The target is a bacterial DUF411 domain-containing protein.

Target sequence: MKLHKFTRSLLLLSLGITACAQAQTLSMEVWKSPTCGCCNEWISYMQKNGFEIKVNETGNYDAHKRFNIKYEHASCHTAVIDGYVIEGHVPAEDIKRLLAEKPDAVGLSAPGMPIGSPGMDGEAYGGRKDPYDVVLIKKNGESEVFKSYNQ

Starting minibinder sequence: GLIDELKDLFDELYENVDDEKEMKKIIKKINKVGAKIEKERGLPPGVLKKYGDKLLTQLQIISKGKTVSKKPRKGIYKIFIDFRFQRILTYLDQ

Folding the sequences together gives this model.
């Protein structure tokens, strides 16, 4: 039998490396008013979708100034993940697509509080779903449609 | 001052949700106070009117809820009213 059968040690090392490389947490920081109920519903939805959330209950107006969020893109809460701004009730699938595509952009917005968007879809809304767009905010401050809902 | 008057009108709006005639009247007053603020501060005319008109549209949409909910919950109105007032304050703080 050949003395070159040290493959078990190398296999154990490669398995350990592979397992460590696959463990990654989606970490997001959010700014909201202390009394924003729909913000809390969106945060709960995001946590169910695999995001870890750090919450600042100091409002999001400083974040709007800091990130130059235009009036037409503004919502009740502002988040940041991996250097991208996430403004408002953006679906988790769009955030995950953003992070996979890594466009050269400011981030995403679901402007206002669209009825039927995540966190705006509780029992009080009676199953109502209004049309809305998630937009990609470009570095020049303009935007384009990223995904359309309830058309 | 005019900001305090605006705040009082937003509070009055919240107390009169579910009364579309009163909502329209109060939004008109909000828009008039907004125009006075724009004039006093040398701001472009009509920006705060756009905010007030958008709020009215949003409140009217909420009040026409689906058959499952015949009367929108007051908490939903508060979300949109508070958001709009805070957007106005942010605009004026620039």
């Amino acid at each position: 039998m050949k003395l070159h059968k040290f493959t078990r040690s190398l296999l154990l090392l490669s398995l350990g490396i592979t397992a460590c490389a696959q463990a990654q947490t989606l970490s997001m920081e959010v700014w909201k008013s202390p009394t924003c109920g729909c913000c809390n519903e969106w945060i709960s939805y995001m946590q169910k979708n695999g995001f870890e959330i750090k919450v600042n209950e100091t409002g999001n107006y400083d974040a709007h100034k800091r990130f130059n969020i235009k009036y037409e893109h503004a919502s009740c809460h502002t988040a940041v993940i991996d250097g991208y701004v996430i403004e408002g009730h953006v679906p988790a699938e769009d955030i995950k697509r953003l992070l996979a595509e890594k466009p050269d952009a400011v981030g995403l917005s679901a402007p206002g509080m669209p009825i039927g968007s995540p966190g705006m879809d509780g029992e009080a809304y009676g199953g109502r779903k209004d049309p809305y767009d998630v937009v990609l905010i470009k570095k020049n401050g303009e935007s384009e449609v990223f995904k359309s809902y309830n058309q | 001052g005019l900001i305090d008057e605006l705040k009082d009108l937003f509070d009055e709006l919240y107390e009169n949700v579910d009364d579309e005639k009163e909502m329209k009247k109060i939004i008109k007053k909000i828009n008039k106070v907004g125009a006075k603020i724009e004039k006093e501060r040398g701001l472009p005319p009509g920006v705060l009117k756009k905010y007030g008109d958008k709020l009215l549209t949003q409140l009217q949409i909420i009040s026409k809820g689906k058959t499952v909910s015949k009367k929108p919950r007051k908490g939903i109105y508060k979300i949109f009213i508070d958001f709009r007032f805070q957007r106005i304050l942010t605009y004026l703080d620039q």

All structures and binding effects described here come from computational predictions rather than measurements.

## Design 1: K54M, I61L and T90K

If tested, K54M with I61L and T90K should come out far behind the starting design, the initial running best. The binder's Ile61 had rested against target Arg128 and hydrogen-bonded to it through its backbone, while Thr90 had leaned on target Tyr61. Lys54 had no regular partner. The mutant could not be placed reliably on the target, so its contacts offered no explanation, and the mutations were dropped.

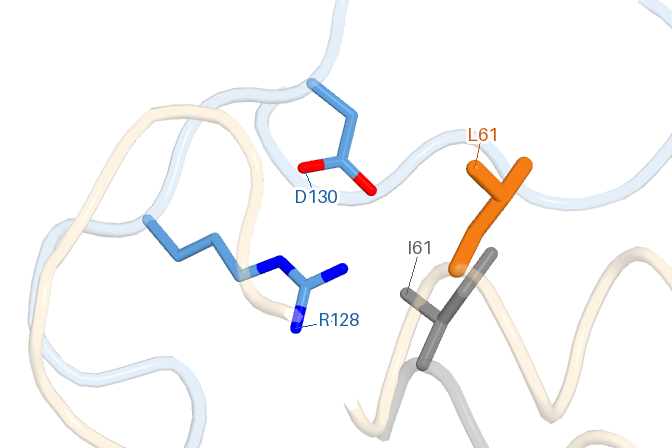
I61L near target Arg128 and Asp130, with the old side chain in gray, the new one in orange and target residues in blue. Only one of the repeated predictions is pictured each time, with dashes for its possible hydrogen bonds; the text goes by what most predictions agree on, which may be fewer bonds.

## Design 2: I79D

The I79D variant was predicted to gain a great deal of affinity, and it became the running best. Ile79, in the binder's fourth helix, had lain against target Cys38 and Met113. Aspartate instead hydrogen-bonded to the backbone of Gly37 and Cys38, where a target helix begins. Helix starts expose backbone NH groups and carry a partial positive charge, which probably explains why a short, negative side chain suited the spot. Binder Ile62, Lys78 and Phe80 also picked up contacts with target Tyr125, Thr35 and Ile115, respectively.

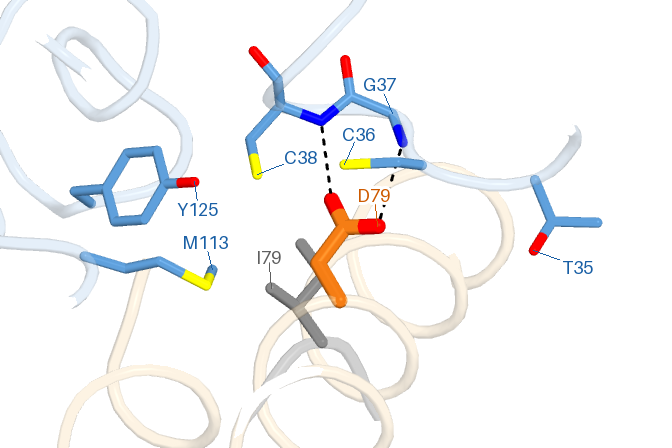
I79D beside target Thr35, Cys36, Gly37, Cys38 and Met113.

## Design 3: D79Q

D79Q was flagged for a predicted loss of affinity, so Asp79 stayed. Glutamine still hydrogen-bonded to the backbone of target Gly37 and Cys38, but binder Lys78 lost target Thr35, and binder Phe80 lost target Ile115. The hydrogen bonds alone were apparently not the whole story: aspartate's charge, its shorter reach, or both seemed to matter.

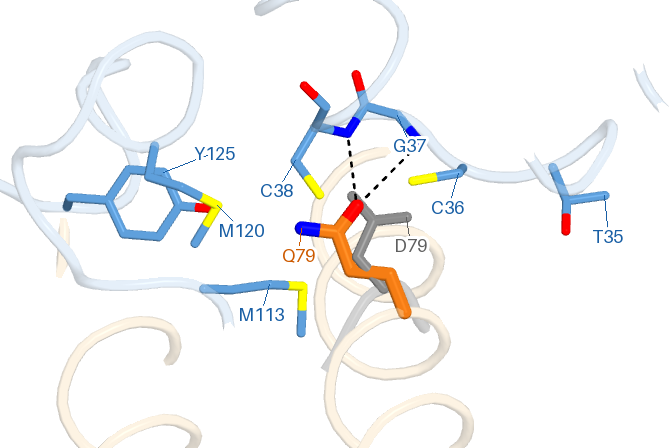
D79Q with target Thr35, Cys36, Gly37 and Cys38.

## Design 4: K66R, D79S and R87E

Together, K66R, D79S and R87E sharply reduced predicted affinity and were discarded. Ser79 only grazed the target helix start, without aspartate's hydrogen bonds. Glu87 likewise lost the bonds that binder Arg87 had made to the backbone of target Tyr71 and Glu72, and in the binder's loop, Arg66 gave up a faint contact with target Glu123. The missing hydrogen bonds were the likely cause, though the damage could not be divided among the mutations.

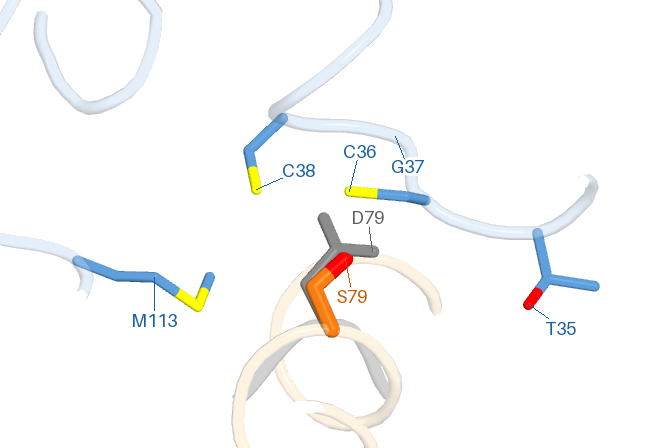
D79S with target Thr35, Cys36, Gly37, Cys38 and Met113.

## Design 5: D79V, F83Y and D93L

Judged against the running best, D79V, F83Y and D93L conferred much weaker modelled binding, and none was kept. Valine, whose side chain cannot hydrogen-bond, left target Gly37 and Cys38 for Met120. Tyr83 bonded to the backbone of target Ser75 but lost Phe83's contacts with target Ala74 and Gly112, while Leu93 gave up a hydrogen bond to target Tyr61. The whole binder also shifted, making it hard to blame any single change.

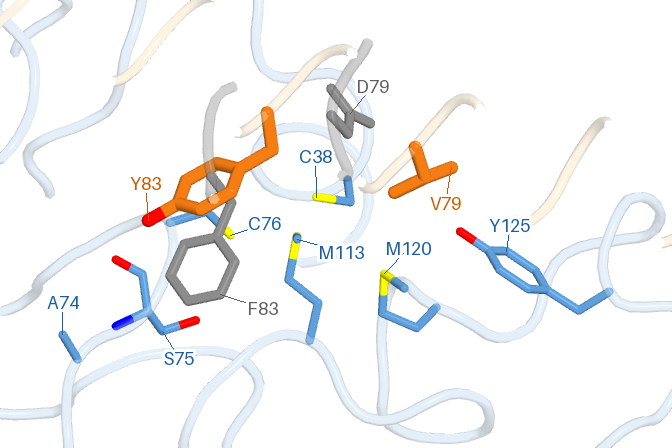
F83Y and D79V among target Cys38, Ala74, Ser75, Cys76, Met113 and Met120.

## Design 6: I76E

In a test, I76E would be expected to finish about level with the running best. The binder's Ile76 had touched target Ala124 and Tyr125, and glutamate held on to Ala124 alone. That a charged residue could stand in suggested this hydrophobic contact contributed little. Ile76 was retained.

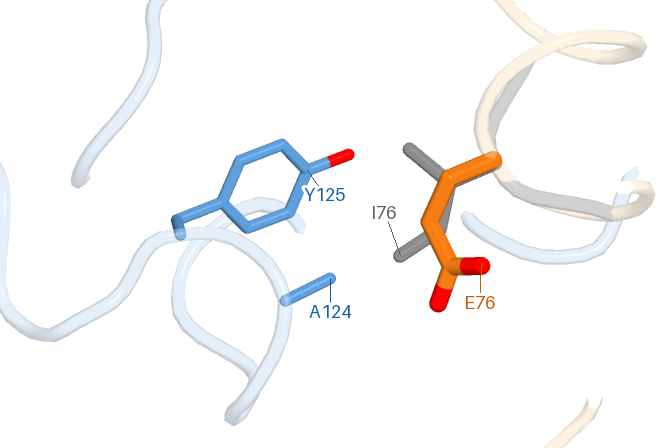
I76E next to target Ala124 and Tyr125.

## Design 7: T67K, D79Q and F80D

The variant carrying T67K, D79Q and F80D was predicted to lose much of its affinity and was set aside. Binder Phe80 had nestled among target Met113, Ile115, Met120 and Tyr125, of which aspartate reached only Met113. Gln79 kept the backbone hydrogen bonds and added one to target Tyr125, while Lys67 merely brushed target Glu123. D79Q had already been unfavorable alone, and the loss of aromatic packing plausibly deepened the drop.

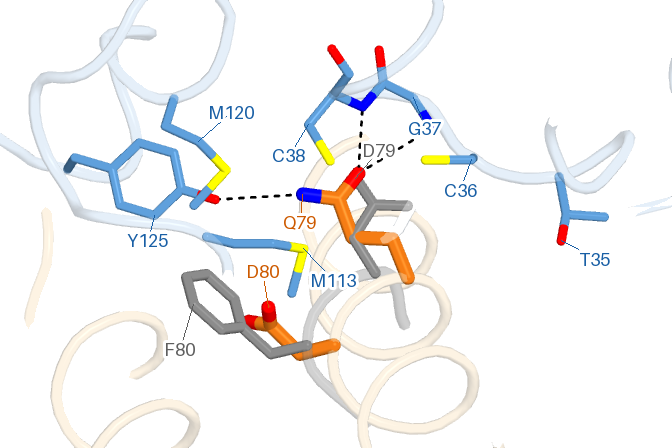
D79Q and F80D with target Gly37, Cys38, Met113, Met120 and Tyr125.

## Design 8: F80D

On its own, F80D greatly reduced computed affinity, so Phe80 stayed. Aspartate made only glancing contact with target Met113 and Tyr125 and no longer reached Ile115 or Met120. This largely nonpolar patch seemed to need a large hydrophobic partner. A carboxylate is costly to strip of water, and here, unlike at neighboring binder position 79, it found no hydrogen bonds to the target in return.

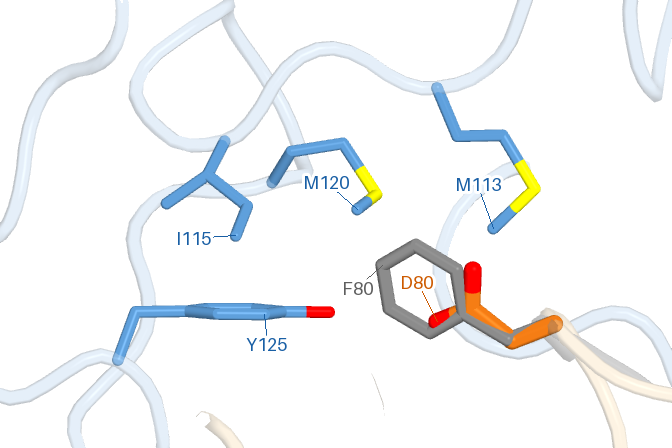
F80D facing target Met113, Ile115, Met120 and Tyr125.

## Design 9: T90L

Compared with the running best, T90L improved predicted binding, and it was carried forward alongside I79D. In the I79D design, binder Thr90 had contacted just Tyr71 on the target, whereas leucine spanned Tyr61, His64 and Tyr71. The longer, nonpolar side chain probably filled the space between these rings better. Nearby, binder Gln86 settled against target Tyr61, and the backbone of binder Leu89 hydrogen-bonded to that same tyrosine.

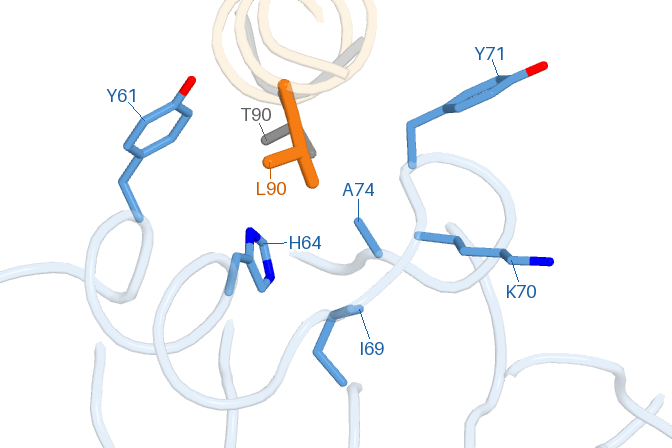
T90L among target Tyr61, His64 and Tyr71.

## Design 10: R87K

If tested, R87K should come out roughly even with the running best. Lysine lay against target Tyr71 but lacked arginine's hydrogen bonds to the backbone of Tyr71 and Glu72. Either those bonds were worth little or the packing made up for them. The binder kept Arg87.

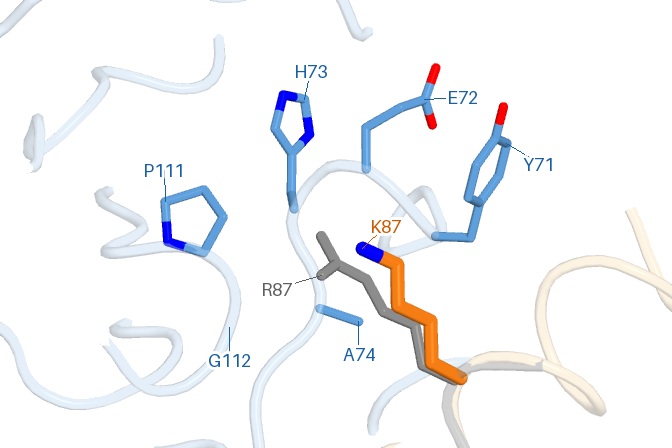
R87K near target Tyr71, Glu72, His73 and Ala74.

## Design 11: L89I

L89I was flagged as likely to leave predicted affinity unchanged, and it was not adopted. Both isomers rested on target Tyr61, although the hydrogen bond from the binder's backbone disappeared with isoleucine. Similar hydrophobic coverage of the ring appeared to be enough.

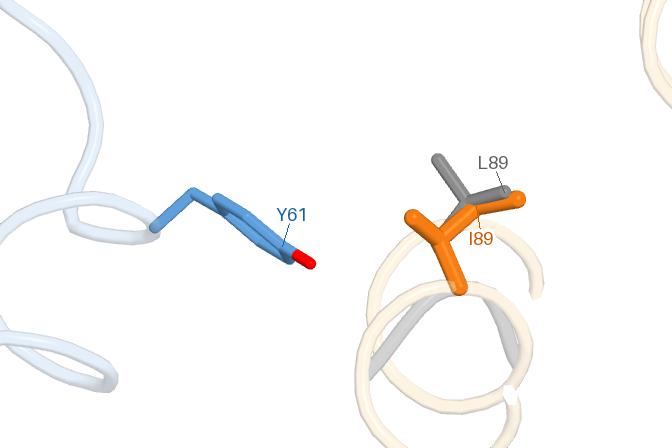
L89I beside target Tyr61.

## Design 12: Y51I, R87Q and L89I

The combination of Y51I, R87Q and L89I enhanced predicted affinity, and all three joined the running best. Ile51, in the binder's third helix, touched target Tyr71 as tyrosine had. Gln87 kept a hydrogen bond to the Tyr71 backbone and packed against that residue, losing the bond to Glu72, while Ile89 stayed on target Tyr61.

Elsewhere, binder Val47 reached target Tyr71, and binder Gln58 bonded to the backbone of target Met113. Since L89I alone had been neutral, a closer fit around Tyr71 was a reasonable explanation, but neither Y51I nor R87Q was tried separately.

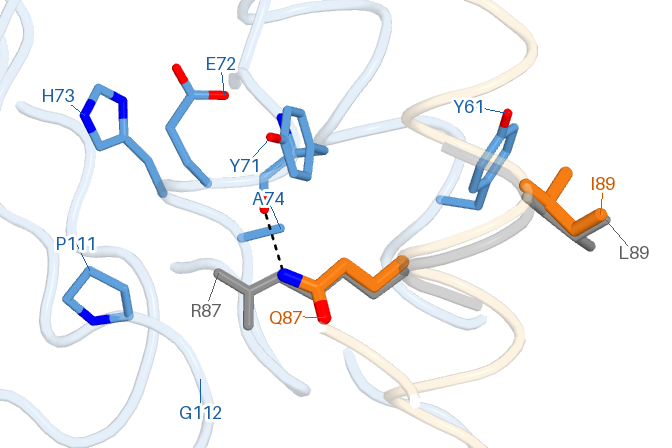
R87Q and L89I with target Tyr61, Tyr71 and Glu72.

## Design 13: I61E, T67V and R84P

Set against the running best, I61E, T67V and R84P diminished modelled binding and were dropped. Glu61 formed a salt bridge with target Arg128, but it lost target Ile115 and sat near the target's negatively charged Asp130. Val67 and Pro84 gave up hydrogen bonds to the target backbone at Glu123 and Gly112, respectively, and proline may also have strained the binder's fourth helix. Some mix of these costs apparently outweighed the salt bridge.

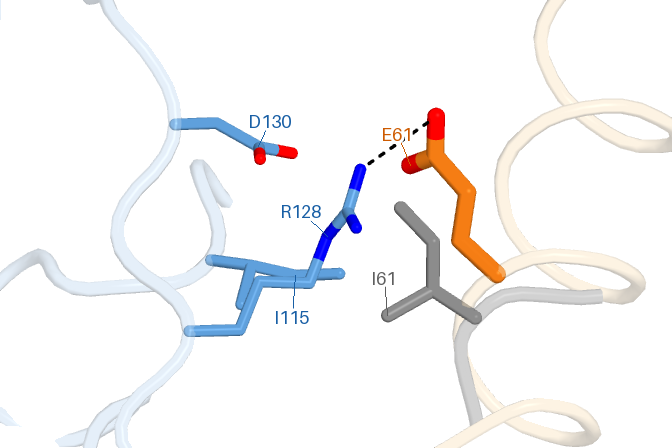
I61E with target Ile115, Arg128 and Asp130.

## Design 14: Y77A

Put to the test, Y77A would be expected to roughly match the running best. Although position 77 lay on the binder's main contact helix, neither tyrosine nor alanine engaged the target consistently, which fitted the lack of effect. Tyr77 remained.

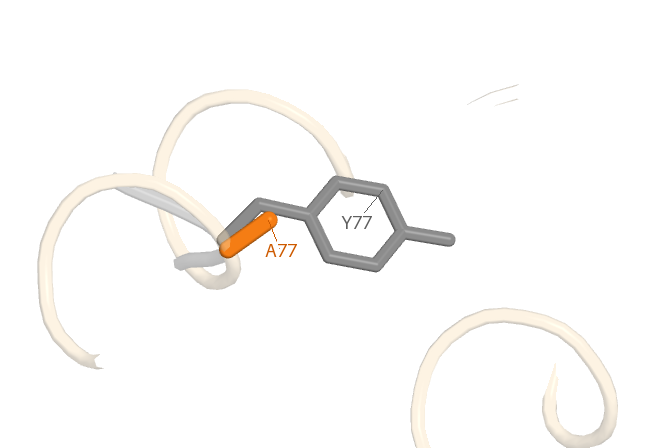
Y77A on the binder, with no target residue close enough to be drawn.

## Design 15: T67Y

The T67Y variant was predicted to keep about the affinity of the running best. In the binder's loop, Thr67 had touched target Glu123 and hydrogen-bonded to its backbone. Tyrosine lost the bond but lay across target Glu123 and Gly126, seemingly an even trade, and Thr67 was kept.

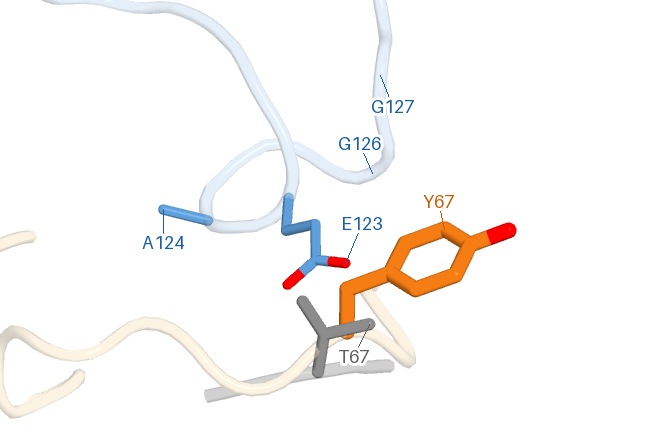
T67Y near target Glu123, Ala124, Gly126 and Gly127.

## What the predictions favor

The best overall was design 12, which carried Y51I, I79D, R87Q, L89I and T90L. Its interface was modelled with confidence, and its predicted binding was far better than that of the starting design.

Final sequence: GLIDELKDLFDELYENVDDEKEMKKIIKKINKVGAKIEKERGLPPGVLKKIGDKLLTQLQIISKGKTVSKKPRKGIYKDFIDFRFQQIILYLDQ

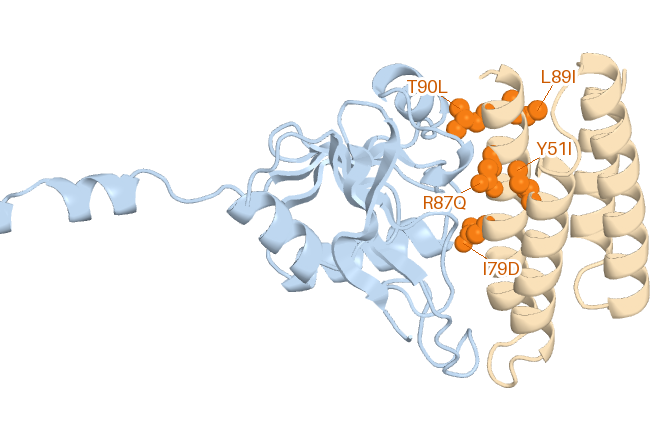
The final complex, with the target in pale blue, the binder in pale orange and side chains that differ from the start as orange spheres.

The predictions favor a binder with a short, negative side chain at position 79, facing the target backbone at Gly37 and Cys38, and a large hydrophobic one at position 80, against target Met113, Ile115, Met120 and Tyr125. At position 90, they prefer leucine to threonine for spanning target Tyr61, His64 and Tyr71. Single mutations supported each of these choices.

Less direct evidence favors keeping binder Phe83 against target Ala74, Ser75 and Cys76, Ile61 against target Ile115 and Arg128, and Arg84 bonded to the backbone of target Gly112. Binder Ile51 and Gln87 appeared to suit target Tyr71 in combination. Positions 67, 76, 77 and 89 each tolerated the single mutation tried there.

The clearest things to avoid are swapping Asp79 for a nonpolar residue or a longer neutral one, and putting a small charged residue in place of Phe80. More tentatively, the predictions argue against proline within the contact helix and an acidic side chain near target Asp130.